The target is a TetR/AcrR family transcriptional regulator from Actinomycetes.

Target sequence: MPKVSDAHRAARREQILDAAMVRFADNGFQATGMADVIAATGLSAGAVYRYFKSKDELIEAIVDRVLNRTADRFTELLASGSVPEPGEAVRIGVEAINEVASRAPVEVGRLAVQAWGEALRNERVSAVVRTAYSTIKGYYAEVSRRAIEAGTMPADADPDALASAMYSLTAGYVLQRTLQLRGRCKGVRRRGRSAPRWAQGSLTPQVRQLR

Starting binder sequence: SSAMLLWLIDILEDITESVEDPDVLADNAIAFIVYLIGLMEMIEILLKDKSVSKKDKKRLRKLYKIAKYVYKGLVKYVKEEEEEDDDDDDDDDD

The predicted pose of the binder on its target:
Amino acid sequence: MPKVSDAHRAARREQILDAAMVRFADNGFQATGMADVIAATGLSAGAVYRYFKSKDELIEAIVDRVLNRTADRFTELLASGSVPEPGEAVRIGVEAINEVASRAPVEVGRLAVQAWGEALRNERVSAVVRTAYSTIKGYYAEVSRRAIEAGTMPADADPDALASAMYSLTAGYVLQRTLQLRGRCKGVRRRGRSAPRWAQGSLTPQVRQLR
Amino acid sequence: SSAMLLWLIDILEDITESVEDPDVLADNAIAFIVYLIGLMEMIEILLKDKSVSKKDKKRLRKLYKIAKYVYKGLVKYVKEEEEEDDDDDDDDDD
């Protein structure tokens, strides 16, 4: 019985997804067509369409892979049985995101940000985004519940509010990392502008004094 | 929780340093807004925590004040950038 043909189909599907990820990361979901993806795979149109019947199916599969790999890391953190204090948990979560990102052939944060935007108009992508959100928030909620049980947070603290705050810090990190990797955009924007007055000057020393 | 306070200070210090560079500010304004929302929410929770010392609560209130000031500046900055981009990219299609 040919187990090899199942592995071959999975490998071919992954090949198509990898090529599509590169195109979508470079040009965005809206600007990239199926013809662009097909050309990038080096396969015939018929071969690609055998695996993915539409651009939306391809986008959904990519979003699923990108977000679920990140969410799987958080599931593994939870399953490990070691549940750190909330601040350390966010630090560990950010490190896990960095590890997933370092293994990808593209900057996965670029795809994650596009997925968040796509979710506004695409129900299947929205479902994937919500599932990933619930998984990551679930880890932070468990960290928060454990901190309350251990007495390191108040007995009447709201673990969902804590988890939301921790998730917001994590999402901010993803956005910052994604936007900072656009080095060429620095030369294109608003040359010669100064930072706004509220951004100039003395805030950093004031923050440092709080140490 | 002293570790939490130091970590929140680290985040805000990094943001305040970063916004002084107009290119970094332009590239990261939205990310900094999201960071500051999470940071302010965490501070609000810690301010209600009876186990946090009065000294640390004073530090948290000062941190919050700075975070809110930067947050408001960033929101205004992003709105002004949107208006500028709309003017540049809008529709002289007619």
């Amino acid at each position: 019985m040919p187990k090899v043909s199942d592995a071959h189909r999975a490998a071919r599907r992954e090949q198509i997804l990898d090529a599509a990820m590169v195109r979508f990361a470079d040009n965005g979901f809206q600007a990239t067509g199926m013809a662009d993806v097909i050309a990038a795979t080096g396969l015939s149109a018929g071969a690609v369409y055998r695996y993915f019947k539409s651009k939306d199916e391809l986008i959904e599969a990519i979003v699923d892979r990108v977000l679920n790999r990140t969410a799987d890391r958080f599931t593994e953190l939870l399953a490990s049985g070691s549940v750190p204090e909330p601040g350390e948990a966010v630090r560990i979560g950010v490190e896990a995101i960095n590890e997933v990102a370092s293994r990808a052939p593209v900057e996965v944060g670029r795809l994650a940000v596009q997925a968040w935007g796509e979710a506004l108009r695409n129900e299947r992508v929205s479902a994937v985004v919500r599932t990933a959100y619930s998984t990551i928030k679930g880890y932070y909620a468990e960290v928060s519940r454990r901190a309350i049980e251990a007495g390191t947070m108040p007995a009447d603290a709201d673990p969902d509010a804590l988890a939301s705050a921790m998730y917001s810090l994590t999402a901010g990190y993803v956005l910052q990392r994604t936007l900072q990797l656009r080095g060429r955009c620095k030369g294109v924007r608003r040359r010669g502008r100064s930072a706004p007055r509220w951004a100039q000057g003395s805030l950093t020393p004031q923050v440092r004094q709080l140490r | 929780s002293s570790a939490m306070l130091l970590w929140l200070i680290d985040i805000l210090e990094d943001i305040t340093e970063s916004v002084e560079d107009p290119d970094v500010l332009a590239d990261n304004a939205i990310a900094f807004i999201v960071y500051l929302i999470g940071l302010m929410e965490m501070i609000e929770i810690l301010l209600k925590d009876k186990s946090v010392s009065k000294k640390d609560k004073k530090r948290l209130r000062k941190l919050y004040k700075i975070a809110k000031y930067v947050y408001k500046g960033l929101v205004k900055y992003v709105k002004e950038e949107e208006e500028e981009d709309d003017d540049d990219d809008d529709d002289d299609d007619d």

All structures and outcomes here are computed, and none is confirmed by experiment.

## Round 1

Would V19I+E20I strengthen the binder's grip on the target?

Prediction: No, it weakens it greatly. In the binder's first helix, V19 rests against target W198 and A199, while E20 grazes A195, A199, G201 and T204. The variant cannot be placed reliably, and this round cannot separate the two mutations. The starting binder remains the working design.

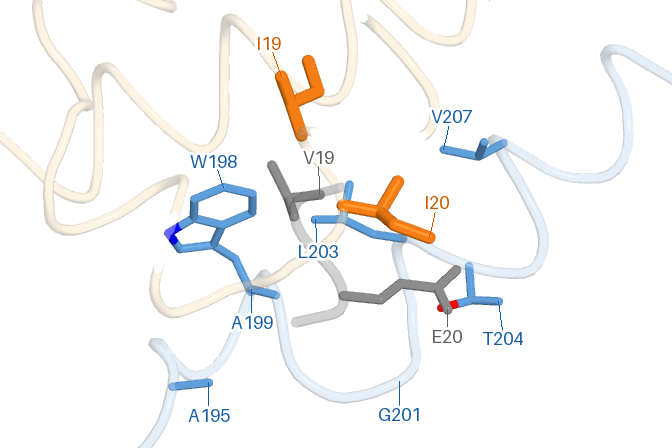
Binder V19I+E20I near target W198, A199 and T204, with old side chains gray, new ones orange and target residues blue. Each close-up shows one of several predicted models, with close polar atoms joined by dashes; some don't hold up in repeat predictions, and the text doesn't count them.

## Round 2

Does L12V reduce the binder's affinity?

Prediction: No, it leaves it about the same. Leucine and valine at this first-helix position both meet target V207, so a shorter hydrophobic side chain seems sufficient. L12 stays.

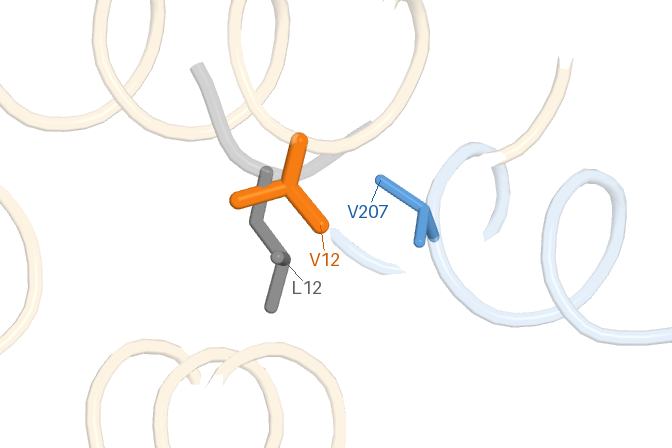
Binder L12V beside target V207.

## Round 3

Does the I9E+V70I variant bind more tightly than the working design?

Prediction: No, binding is far weaker. Binder I9 lies against target V207, L210 and R211, while V70, in the third helix, only brushes W198 and L203. The variant has no dependable modelled position. A charge on that largely hydrophobic patch may be costly, but V70I could also contribute. Both are dropped.

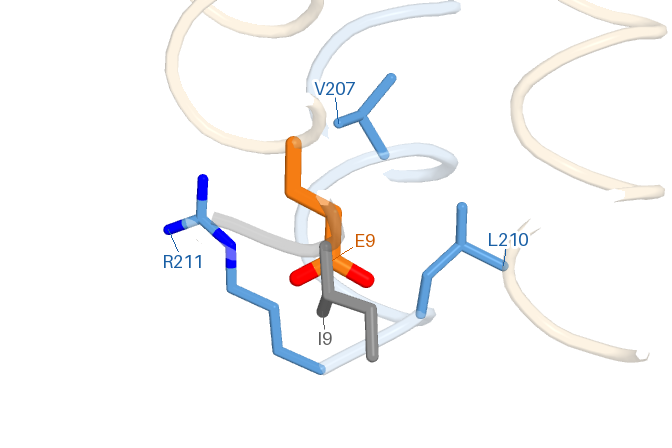
Binder I9E with target V207, L210 and R211.

## Round 4

Does E41Q make the binder stickier?

Prediction: No, about equally sticky. In the binder's second helix, E41 skims target S164, A165 and S168. Neutral glutamine settles against A165 without evident benefit, so E41 stays.

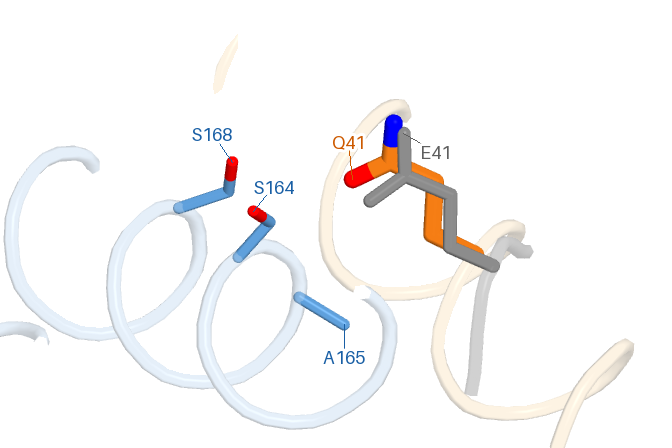
Binder E41Q near target S164, A165 and S168.

## Round 5

Would D85E tighten the binder's hold?

Prediction: No, binding stays roughly where it was. Neither acidic side chain makes lasting target contact from this spot late in the third helix, which may explain the indifference. D85 stays.

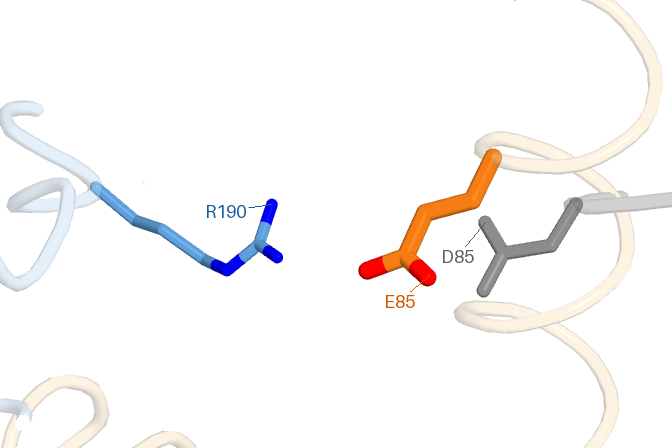
Binder D85E and target R190.

## Round 6

Does A31I lower affinity for the target?

Prediction: Yes, it lowers it. Binder A31, in the second helix, sits against target L175, whereas isoleucine meets Q176 instead. The bulkier, branched side chain may fit poorly, trading a hydrophobic partner for a polar one. A31 stays.

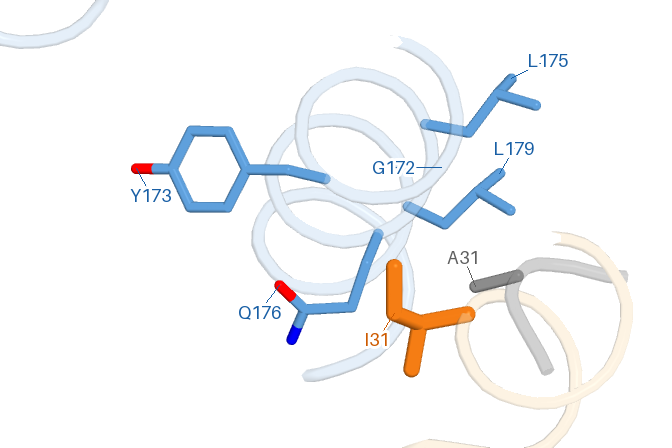
Binder A31I with target residues including L175 and Q176.

## Round 7

Does the L39I variant bind more tightly than the working design?

Prediction: No, binding is essentially unchanged. Both isomers only graze target L169 from the second helix, so their shape probably matters little here. L39 stays.

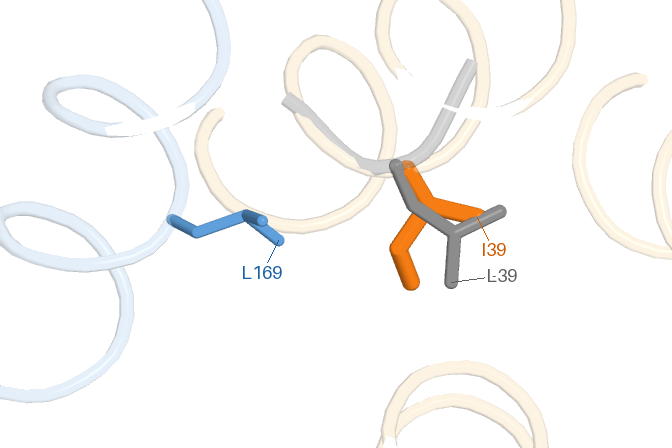
Binder L39I near target L169.

## Round 8

Does L46S make the binder stickier?

Prediction: No, less sticky. Binder L46, late in the second helix, leans on target M153, while serine finds no lasting partner. The binder also shifts, losing the contacts of its M4, A31 and Y35 with target G87, L175 and Y173, respectively. Leucine may act as a hydrophobic anchor, and it stays.

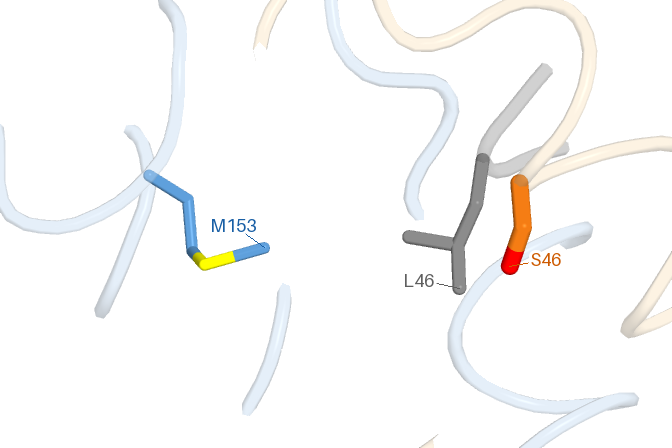
Binder L46S beside target M153.

## Round 9

Would D49S strengthen the binder's grip?

Prediction: Yes, it strengthens it greatly. Both residues touch target P154 from the loop after the binder's second helix. Binder I11 now reaches target L169, M42 reaches A165, and W7 replaces M4 against G87. Removing a negative charge near target D156 may ease repulsion and let the helices seat better. D49S enters the working design.

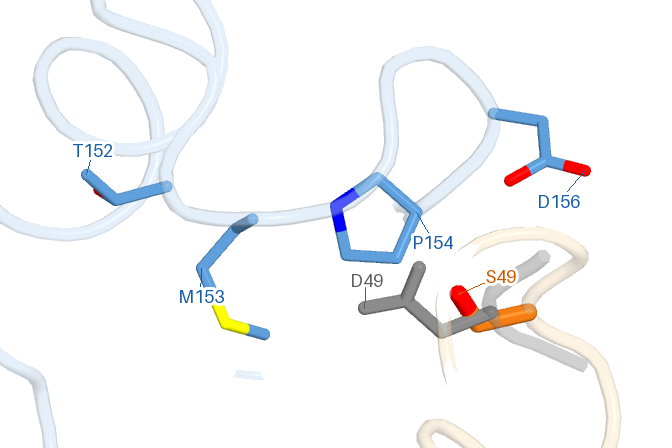
Binder D49S with target T152, M153, P154 and D156.

## Round 10

Does L6M+Y77F reduce the binder's affinity?

Prediction: No, it stays about level. In the first helix, methionine keeps leucine's contact with target R211. In the third, phenylalanine lacks tyrosine's hydroxyl and touches target P196 more lightly, while binder P22 gains contact with A195. Small effects could cancel, and neither mutation is kept.

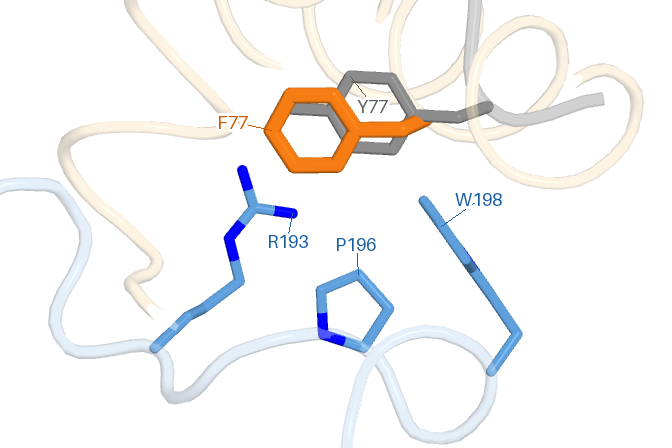
Binder Y77F with target R193, P196 and W198.

## Round 11

Does the Y69F variant bind more tightly than the working design?

Prediction: No, binding is much the same. Either ring lies against target W198 and L203 from the third helix, although binder L25 loses contact with W198. The hydroxyl appears dispensable, but Y69 stays.

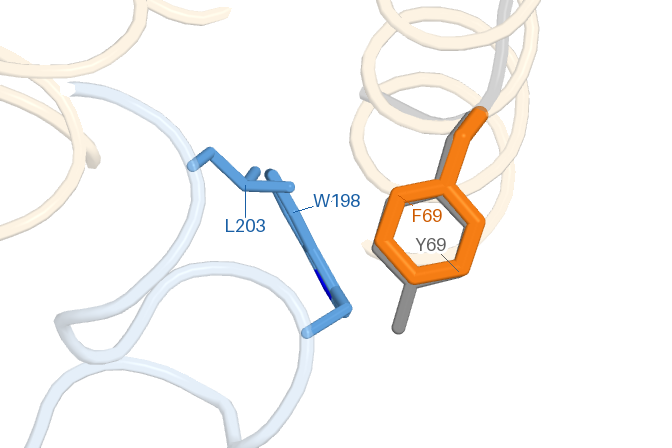
Binder Y69F beside target W198 and L203.

## Round 12

Does T16E make the binder stickier?

Prediction: No, far less sticky. Binder T16, in the first helix, nestles against target L203 and T204 and hydrogen-bonds to T204. Glutamate keeps the L203 contact and that bond, and adds one to T204's backbone, but loses the close packing with T204. Binder E17 loses its backbone bond to T204, while R59 gains a bond to target R211's backbone. A long, charged side chain may suit this snug site poorly despite the new bonds. T16 stays.

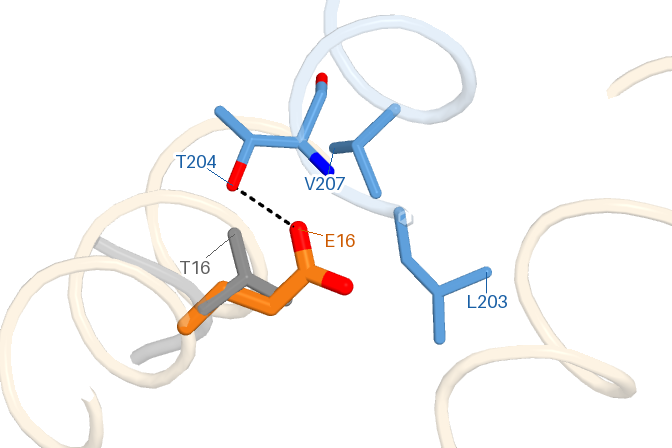
Binder T16E with target L203, T204 and V207.

## Round 13

Would Y35S+S51Q strengthen the binder's grip?

Prediction: Yes, it strengthens it. In the second helix, Y35 covers target L169, G172, Y173 and Q176, hydrogen-bonding to Q176 and Y173's backbone. Serine only skims that surface. In the loop, S51 grazes target P154, whereas the longer glutamine lies against A155 and D156 and hydrogen-bonds to A155's backbone. The new loop contacts may outweigh the lost ring, or removing the ring may relieve crowding. Neither mutation is tested alone, and both join the working design.

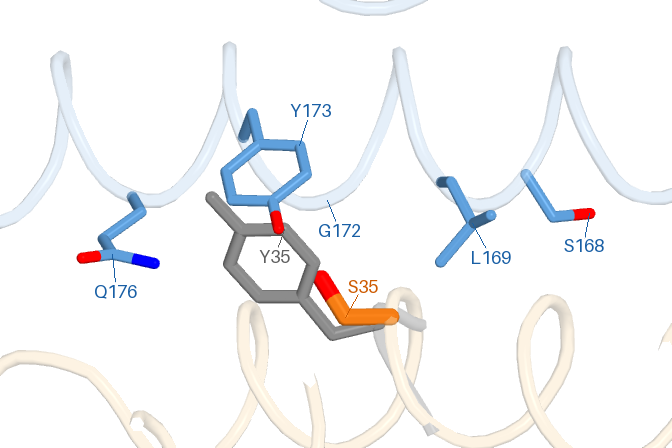
Binder Y35S with target S168, L169, G172, Y173 and Q176.

## Round 14

Does V19I lower affinity for the target?

Prediction: No, it leaves it roughly as is. Isoleucine keeps valine's contacts with target W198 and A199. This points to E20I, or the combination, as the problem in round 1, although the working design has since changed. V19 stays.

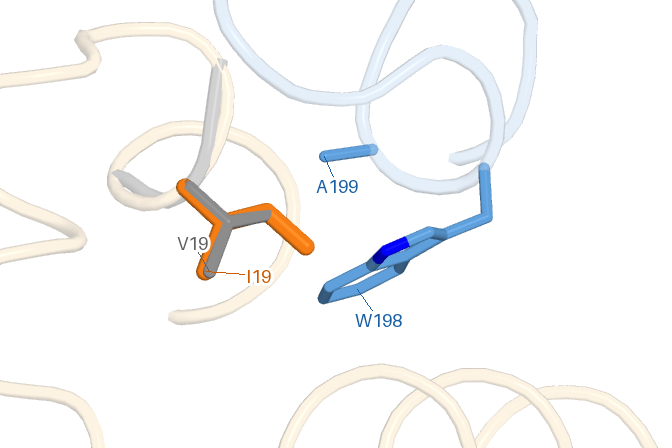
Binder V19I beside target W198 and A199.

## Round 15

Does the I11V+M42H variant bind more tightly than the working design?

Prediction: No, binding is far weaker. In the first helix, I11 touches target L169, whereas valine meets Y173 and makes a backbone hydrogen bond with Q176. In the second, M42 lies against target L162 and A165, whereas histidine meets V90 and L169. The binder shifts, and its M4 and W7 leave target P86 for other partners. A shorter side chain, a more polar one, or both may upset the hydrophobic fit. Both mutations are dropped.

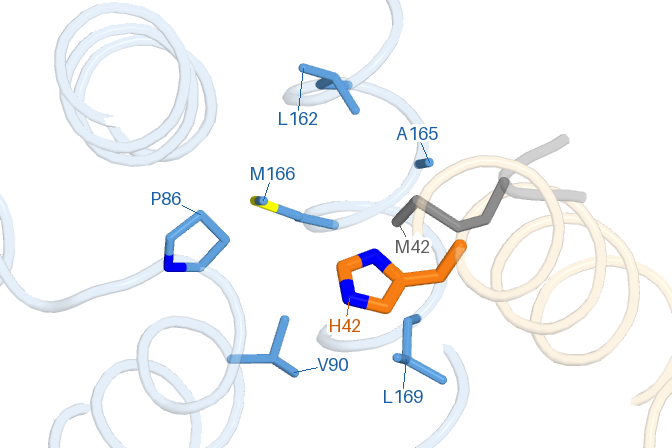
Binder M42H with target residues including V90, L162, A165 and L169.

## What the target wants

The best design carries Y35S+D49S+S51Q and is predicted to bind far better than the starting binder, with a confidently modelled interface.

Final binder sequence: SSAMLLWLIDILEDITESVEDPDVLADNAIAFIVSLIGLMEMIEILLKSKQVSKKDKKRLRKLYKIAKYVYKGLVKYVKEEEEEDDDDDDDDDD

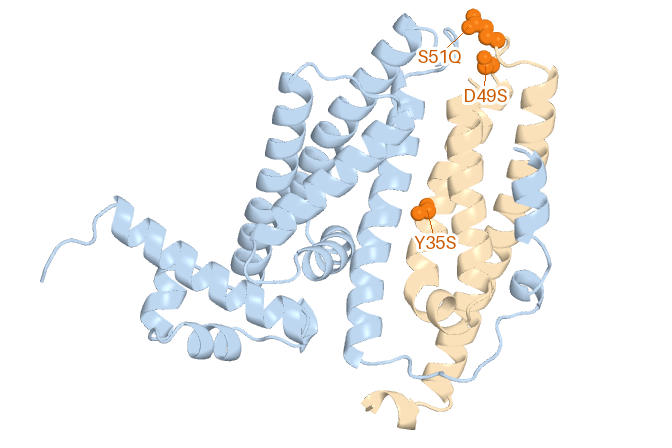
The final complex, with the target pale blue, the binder pale orange and side chains that differ from the start as orange spheres.

The predictions favor hydrophobic coverage of two target surfaces. Binder I9, L12, V19, I66 and Y69 cover the stretch from target W198 to L210. Binder W7, I11, M42 and L46 cover the region around target V90, P154, L162 and L169. Acidic binder residues D10, E13 and E17 form salt bridges with target R208 and R211, though these go untested by mutation.

The models prefer compact threonine at binder position 16, small alanine at 31, hydrophobic leucine at 46 and uncharged serine at 49, which hydrogen-bonds to target D156 in the final design. Serine at 35 and glutamine at 51 are favored as a pair. Conservative swaps at 12, 19, 39, 41, 69 and 85 change little.

The predictions argue against glutamate at 16, isoleucine at 31, serine at 46 and aspartate at 49. They also disfavor V19I+E20I, I9E+V70I and I11V+M42H, each judged as a pair.